Scientist: This site on glutathione S-transferase from Mycobacteriales mixes oily side chains with charged ones and exposed loop backbone. How does a nanobody cover such a surface without stranding polar groups?

The target sequence is: MDAPDTAIPNAHKLVHMCTRDEWDRARAAGDRRPESLEAEGFVHLSAPRQVHLPANRLFSGRDDVVLLWLDPELLGAPVKWEPGVPSDPESMRFPHLYGPLPTRAVVSVSAYRPGPDGSYPELSE

The starting nanobody is: AVQLQASGGGFVQPGGSLRLSCAASGFTYNLGLMGWFRQAPGKEREFVSYISWSGGTAYYADSVKGRFTISRDNSKNTVYLQMNSLRAEDTATYYCAKLNAYKAVINVESAVYWGQGTQVTVSS

Colleague: We can follow that swap by swap, though every structure and effect here is predicted and none is measured. Numbering runs sequentially along each chain, not by an antibody scheme, and all swaps are in the nanobody.

Scientist: What does S52Y+K98H do?

Colleague: Ser52 in CDR2 rests against target Leu58, and Lys98 in CDR3 forms a salt bridge with target Glu35. With both replaced, the modelled interface deteriorates sharply. No reliable binding position emerges. Crowding by tyrosine or loss of the charge could be responsible.

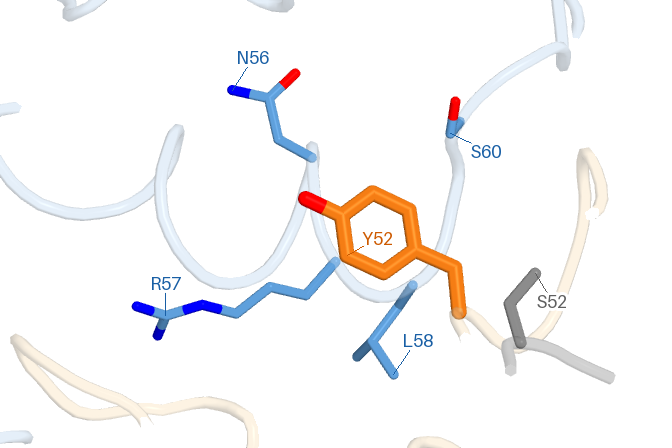
S52Y is shown near target Arg57, Leu58 and Ser60, with the old side chain gray, the new one orange and target residues blue. These views use one predicted model apiece and draw its polar contacts as dashes; the text goes by what most predictions agree on, which may be fewer bonds.

Scientist: And Y102V+S110W, again on the starting design?

Colleague: Both are in CDR3. Tyr102 nestles among target Met17, His44, Pro54, Leu58 and Phe94, while Ser110 grazes target Val85. The pair is predicted to impair binding severely, leaving the nanobody's placement uncertain. Valine probably cannot fill the ring's space, and tryptophan may not fit.

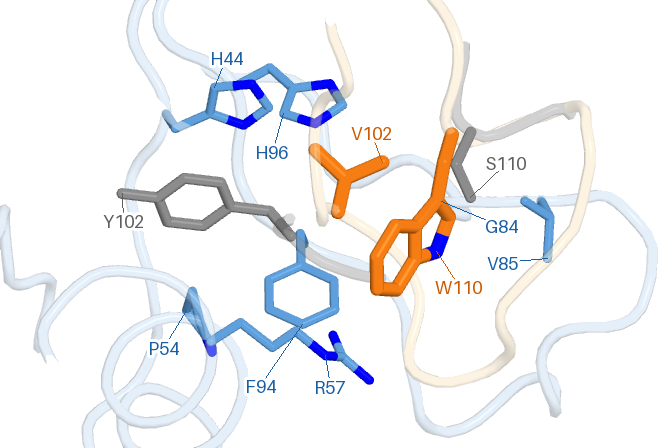
Y102V+S110W is overlaid on the earlier pose, near target His44, Pro54, Val85 and Phe94.

Scientist: What about S54M+V105T?

Colleague: Ser54 in CDR2 only brushes target Ser60, and Val105 in CDR3 hardly reaches target Arg57 and Asp88. The modelled interface improves, making this the current lead. Met54 lies against target Thr19, Phe59 and Arg62, and its backbone hydrogen-bonds to that arginine. Nearby, binder Ser52 and Gly55 gain bonds to the target backbone at Leu58, and binder Gly56 does so at Ser60.

Binder Lys98 loses its salt bridge, and binder Lys103 its bond to target Gly84. Thr105 stays peripheral, so methionine may be seating CDR2 more closely, although neither swap is tested alone.

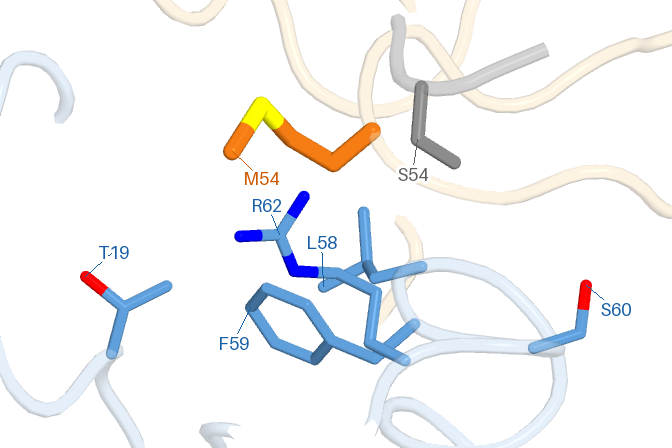
S54M is shown with target Thr19, Phe59, Ser60 and Arg62.

Scientist: How does L33F fare on that background?

Colleague: Leu33 in CDR1 leans on target Arg57. This swap is predicted to impair binding. Phenylalanine still meets Arg57, but binder Ser52 trades its packing and hydrogen bond with target Leu58 for contact with Arg57, while binder Trp53 now meets Leu58. The larger ring seems to nudge CDR2 out of place.

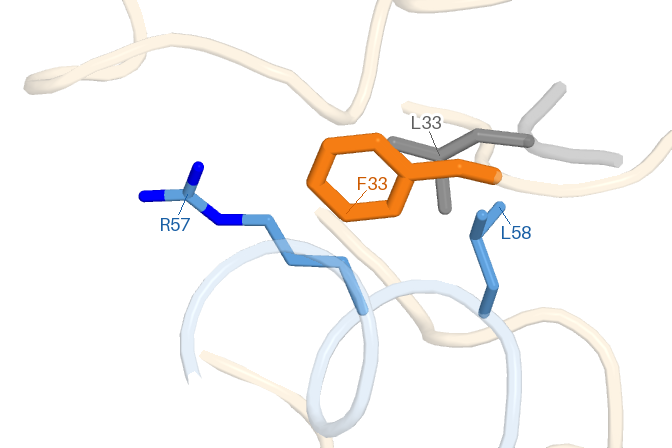
L33F is shown beside target Arg57 and Leu58.

Scientist: What happens with S52I+N100Q?

Colleague: Ser52 touches target Leu58 and bonds to its backbone, while Asn100 in CDR3 bonds to the backbone of target Gly84. Here the modelled interface deteriorates greatly, with no dependable arrangement to inspect. Isoleucine has no hydroxyl and glutamine moves the amide outward, so either could spoil a closely spaced hydrogen bond.

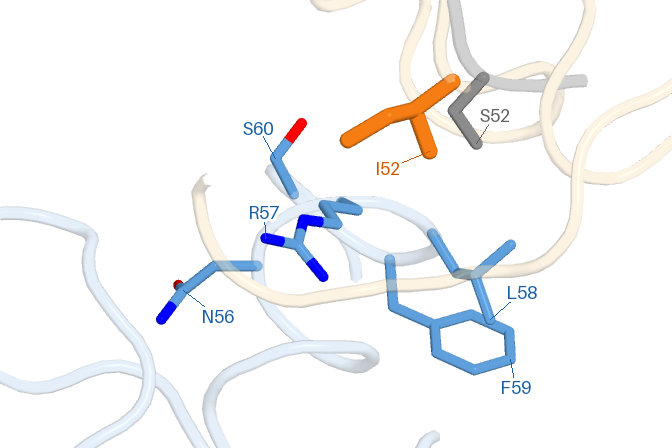
S52I is overlaid on the earlier pose beside target Arg57, Leu58 and Phe59.

Scientist: And K103F+E109F?

Colleague: In CDR3, Lys103 touches target Gly84 and Val85, and its backbone bonds to target Arg57. Glu109 touches target Val85 and hydrogen-bonds to the side chain and backbone of target Ser87. Together the swaps are predicted to improve binding, and both enter the current lead.

Phe103 keeps the backbone bond and lies against Arg57 and Val85, while Phe109 covers target Val85 and Pro86 without the Ser87 bonds. Binder Leu33, Asn100 and Ala104 gain packing on target Leu58, His44 and Asp88, respectively. Binder Tyr102 leaves Leu58, and Arg57 loses its bond to binder Ala104 and contact with binder Ile106. This design alone cannot say which ring helps.

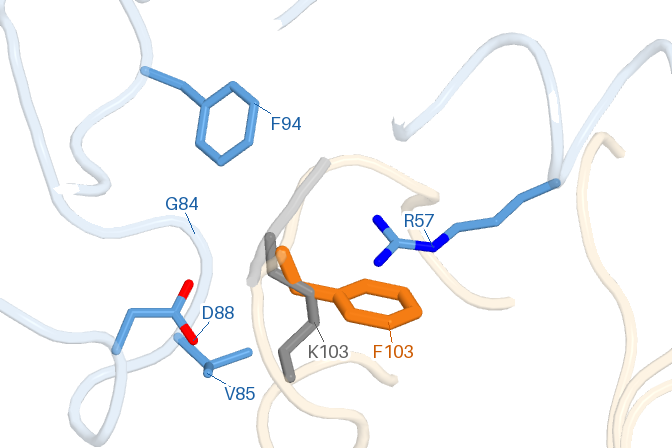
K103F is shown among target Arg57, Gly84, Val85 and Asp88.

Scientist: What if F109E puts the glutamate back?

Colleague: Phe109 sits against target Val85 and Pro86. On reversal the modelled interface improves, giving a new current lead. Glutamate keeps that packing and recovers the bonds to target Ser87, which its carboxylate can accept and a phenyl ring cannot. This also isolates K103F as the helpful half of the previous pair.

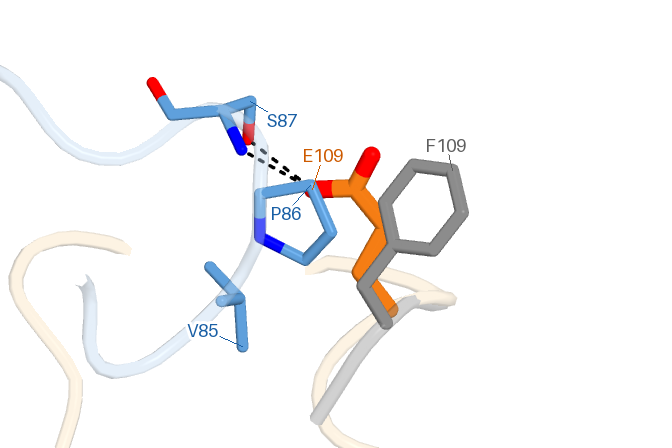
F109E is shown with target Val85, Pro86 and Ser87.

Scientist: How about N100L+Y102W?

Colleague: Asn100 now touches target His44, and Tyr102 contacts target His44, Pro54 and Phe94. The modelled interface deteriorates badly. Leu100 only skims target Glu40, Gly84 and Val85. Trp102 keeps the tyrosine's partners and adds target Leu58, which binder Leu33 loses. The missing amide or the oversized ring may outweigh that added contact.

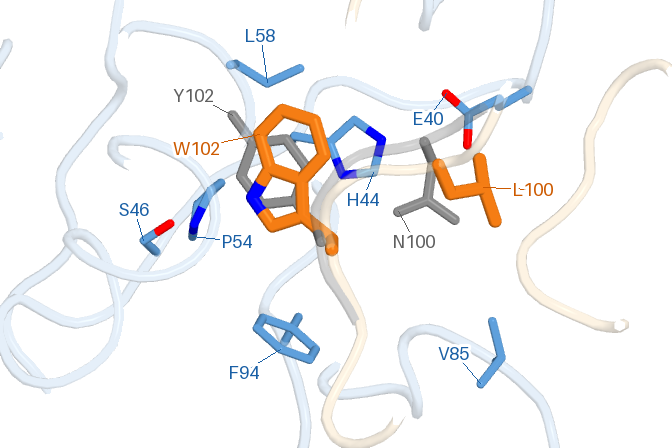
N100L+Y102W is shown with target Glu40, His44, Pro54, Leu58 and Phe94.

Scientist: What comes of S52Y+F103G?

Colleague: Ser52 adjoins target Leu58, and Phe103 spans target Arg57 and Val85. These swaps are predicted to impair binding heavily, and no trustworthy docking remains. Glycine removes packing and may loosen CDR3. Still, every design enlarging Ser52 fares similarly, suggesting tight space there, though each carries another swap.

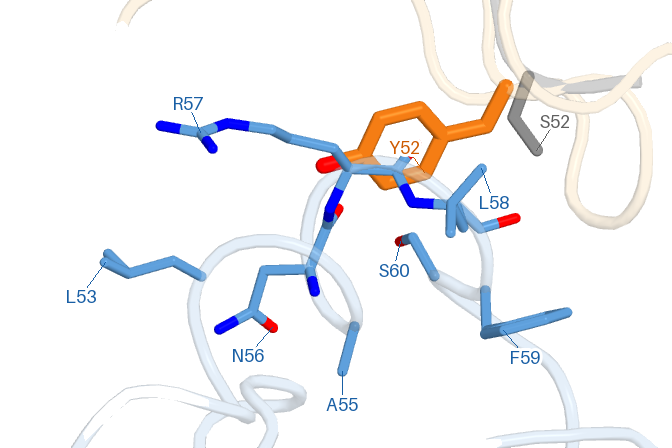
S52Y is overlaid on the earlier pose near target Asn56, Arg57, Leu58 and Ser60.

Scientist: And E109Y by itself?

Colleague: Glu109 lies along target Val85 and Pro86 while bonding to Ser87. With tyrosine, the modelled interface deteriorates. The ring makes only glancing contact with that loop, so its hydroxyl apparently cannot stand in for the carboxylate.

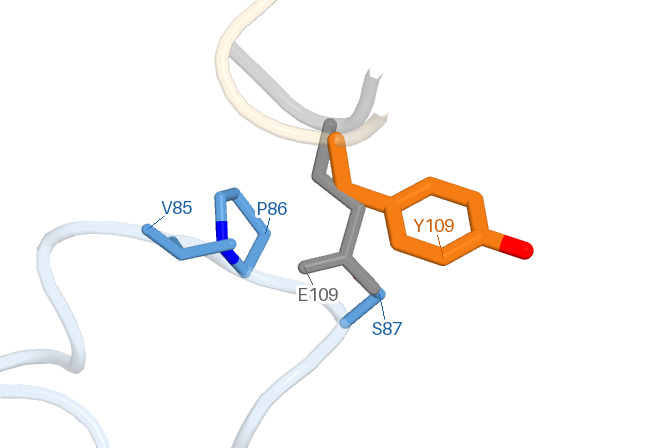
E109Y is shown beside target Val85, Pro86 and Ser87.

Scientist: What does L33W+Y102L give?

Colleague: Leu33 contacts target Arg57 and Leu58, and Tyr102 sits against target His44, Pro54 and Phe94. The modelled interface deteriorates steeply, and the new contacts cannot be assigned with confidence. Extra bulk at binder position 33 may disturb its neighbours, as phenylalanine seems to, while leucine lacks tyrosine's flat face.

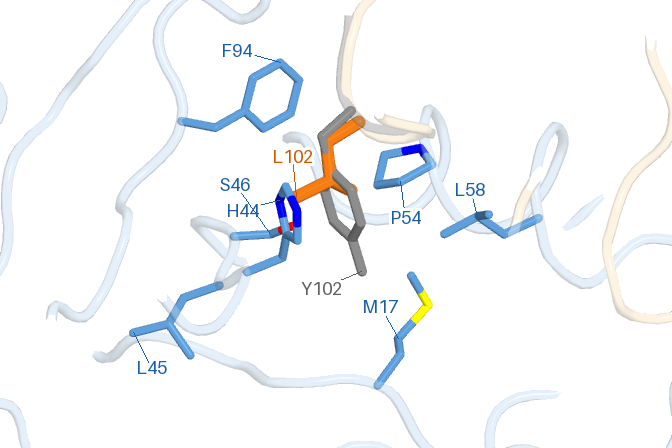
Y102L is shown among target Met17, His44, Pro54, Leu58 and Phe94.

Scientist: What about S110L alone?

Colleague: Ser110 has just a passing contact with target Val85. Leucine is predicted to impair binding drastically, with no well-defined complex. That faint contact does not explain the result; perhaps the loop's shape needs a small or polar residue.

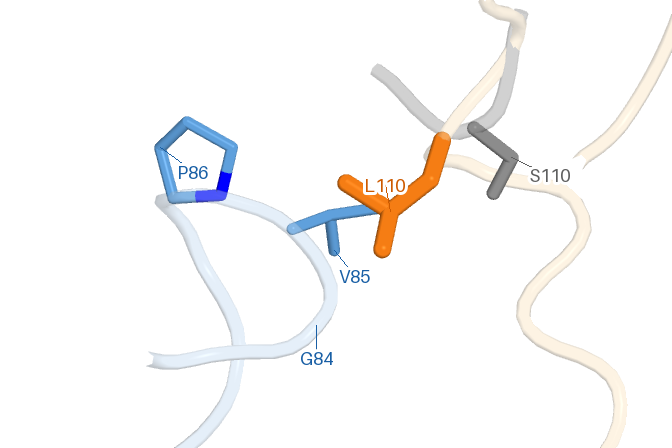
S110L is overlaid on the earlier pose near target Gly84, Val85 and Pro86.

Scientist: How does Y29N+V112A turn out?

Colleague: Tyr29 in CDR1 rests on target Glu22 and Arg25, hydrogen-bonding to the latter. Val112 in CDR3 meets target Ala39 and Glu40. The modelled interface deteriorates by a wide margin. Asn29 finds no lasting partner, and Ala112 scarcely reaches Ala39. Binder Ala101 gains packing on target Arg57, but binder Met54, Gly56 and Thr57 lose bonds to target Arg62, Ser60 and Asn56, respectively. Either original side chain may help brace the whole nanobody.

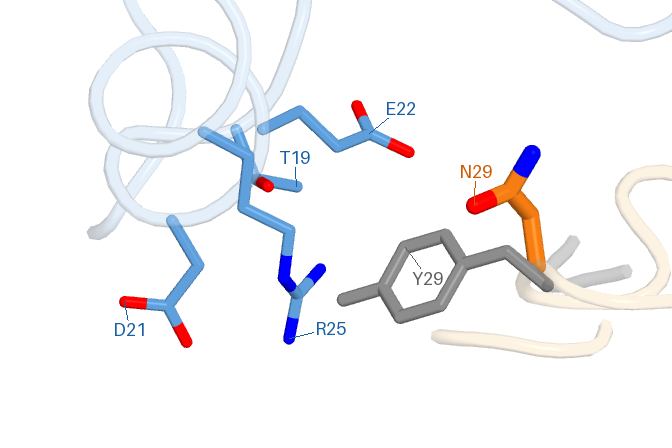
Y29N is shown with target Thr19, Asp21, Glu22 and Arg25.

Scientist: And E109I?

Colleague: Glu109 still contacts target Val85 and Pro86 and bonds to Ser87. Isoleucine is predicted to impair binding strongly. It merely grazes Val85. As with phenylalanine and tyrosine, the Ser87 bonds disappear, which suggests that this loop rewards hydrogen bonding over hydrophobic bulk.

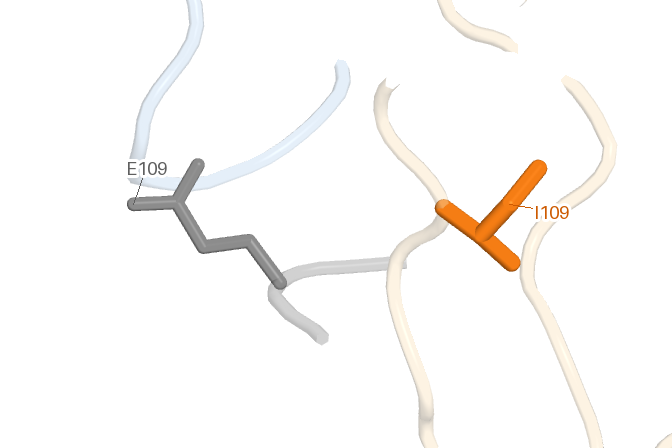
E109I is shown with the old binder laid onto the new pose and no target residue near enough to draw.

Scientist: What does F103T do?

Colleague: Phe103 presses against target Arg57 and Val85, with its backbone bonded to Arg57. The modelled interface improves, and this becomes the current lead. Thr103 keeps the backbone bond and touches target Gly84 and Val85. Arg57 gains packing from binder Ala101 and a backbone bond from binder Ala104. Binder Tyr102 regains target Leu58 but leaves Phe94, and binder Leu33 loses Leu58. A compact side chain plausibly lets CDR3 close around the arginine.

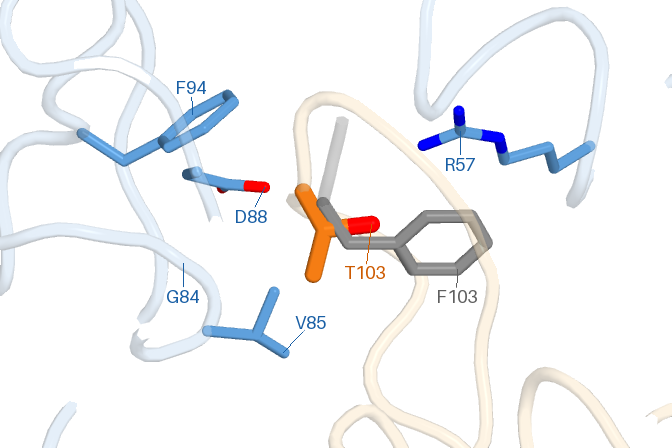
F103T is shown among target Arg57, Gly84, Val85 and Asp88.

Scientist: Which design is best overall?

Colleague: The one carrying S54M+K103T+V105T, which is predicted to improve binding greatly over the start and has a confidently modelled interface.

Its sequence is: AVQLQASGGGFVQPGGSLRLSCAASGFTYNLGLMGWFRQAPGKEREFVSYISWMGGTAYYADSVKGRFTISRDNSKNTVYLQMNSLRAEDTATYYCAKLNAYTATINVESAVYWGQGTQVTVSS

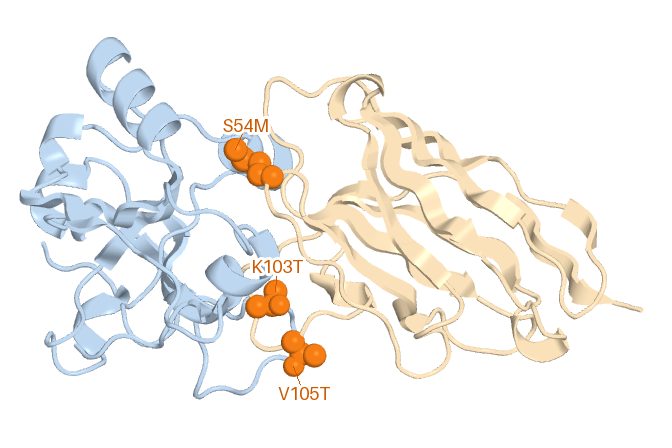
The final complex shows the target in pale blue and the binder in pale orange, with the side chains changed by S54M+K103T+V105T as orange spheres.

Scientist: So what does this target want from a binder?

Colleague: The predictions favor close packing and backbone hydrogen bonds around target Arg57 and Leu58, largely from binder Ala101 through Ala104. Within that stretch, they favor keeping Tyr102 against target His44 and Pro54, and prefer threonine at 103 to phenylalanine, and phenylalanine to lysine. In CDR2, small Ser52, Gly55 and Gly56 meet the target backbone, while long, flexible Met54, introduced alongside Thr105, reaches target Arg62. Binder Glu109 supplies the preferred carboxylate for target Ser87.

On the binder, the predictions argue against a ring at 33, hydrophobic or aromatic residues at 109, and leucine at 110. Less certainly, since the swaps come in pairs, they also disfavor enlarging Ser52, replacing Asn100 or Tyr102, and trimming Tyr29 and Val112.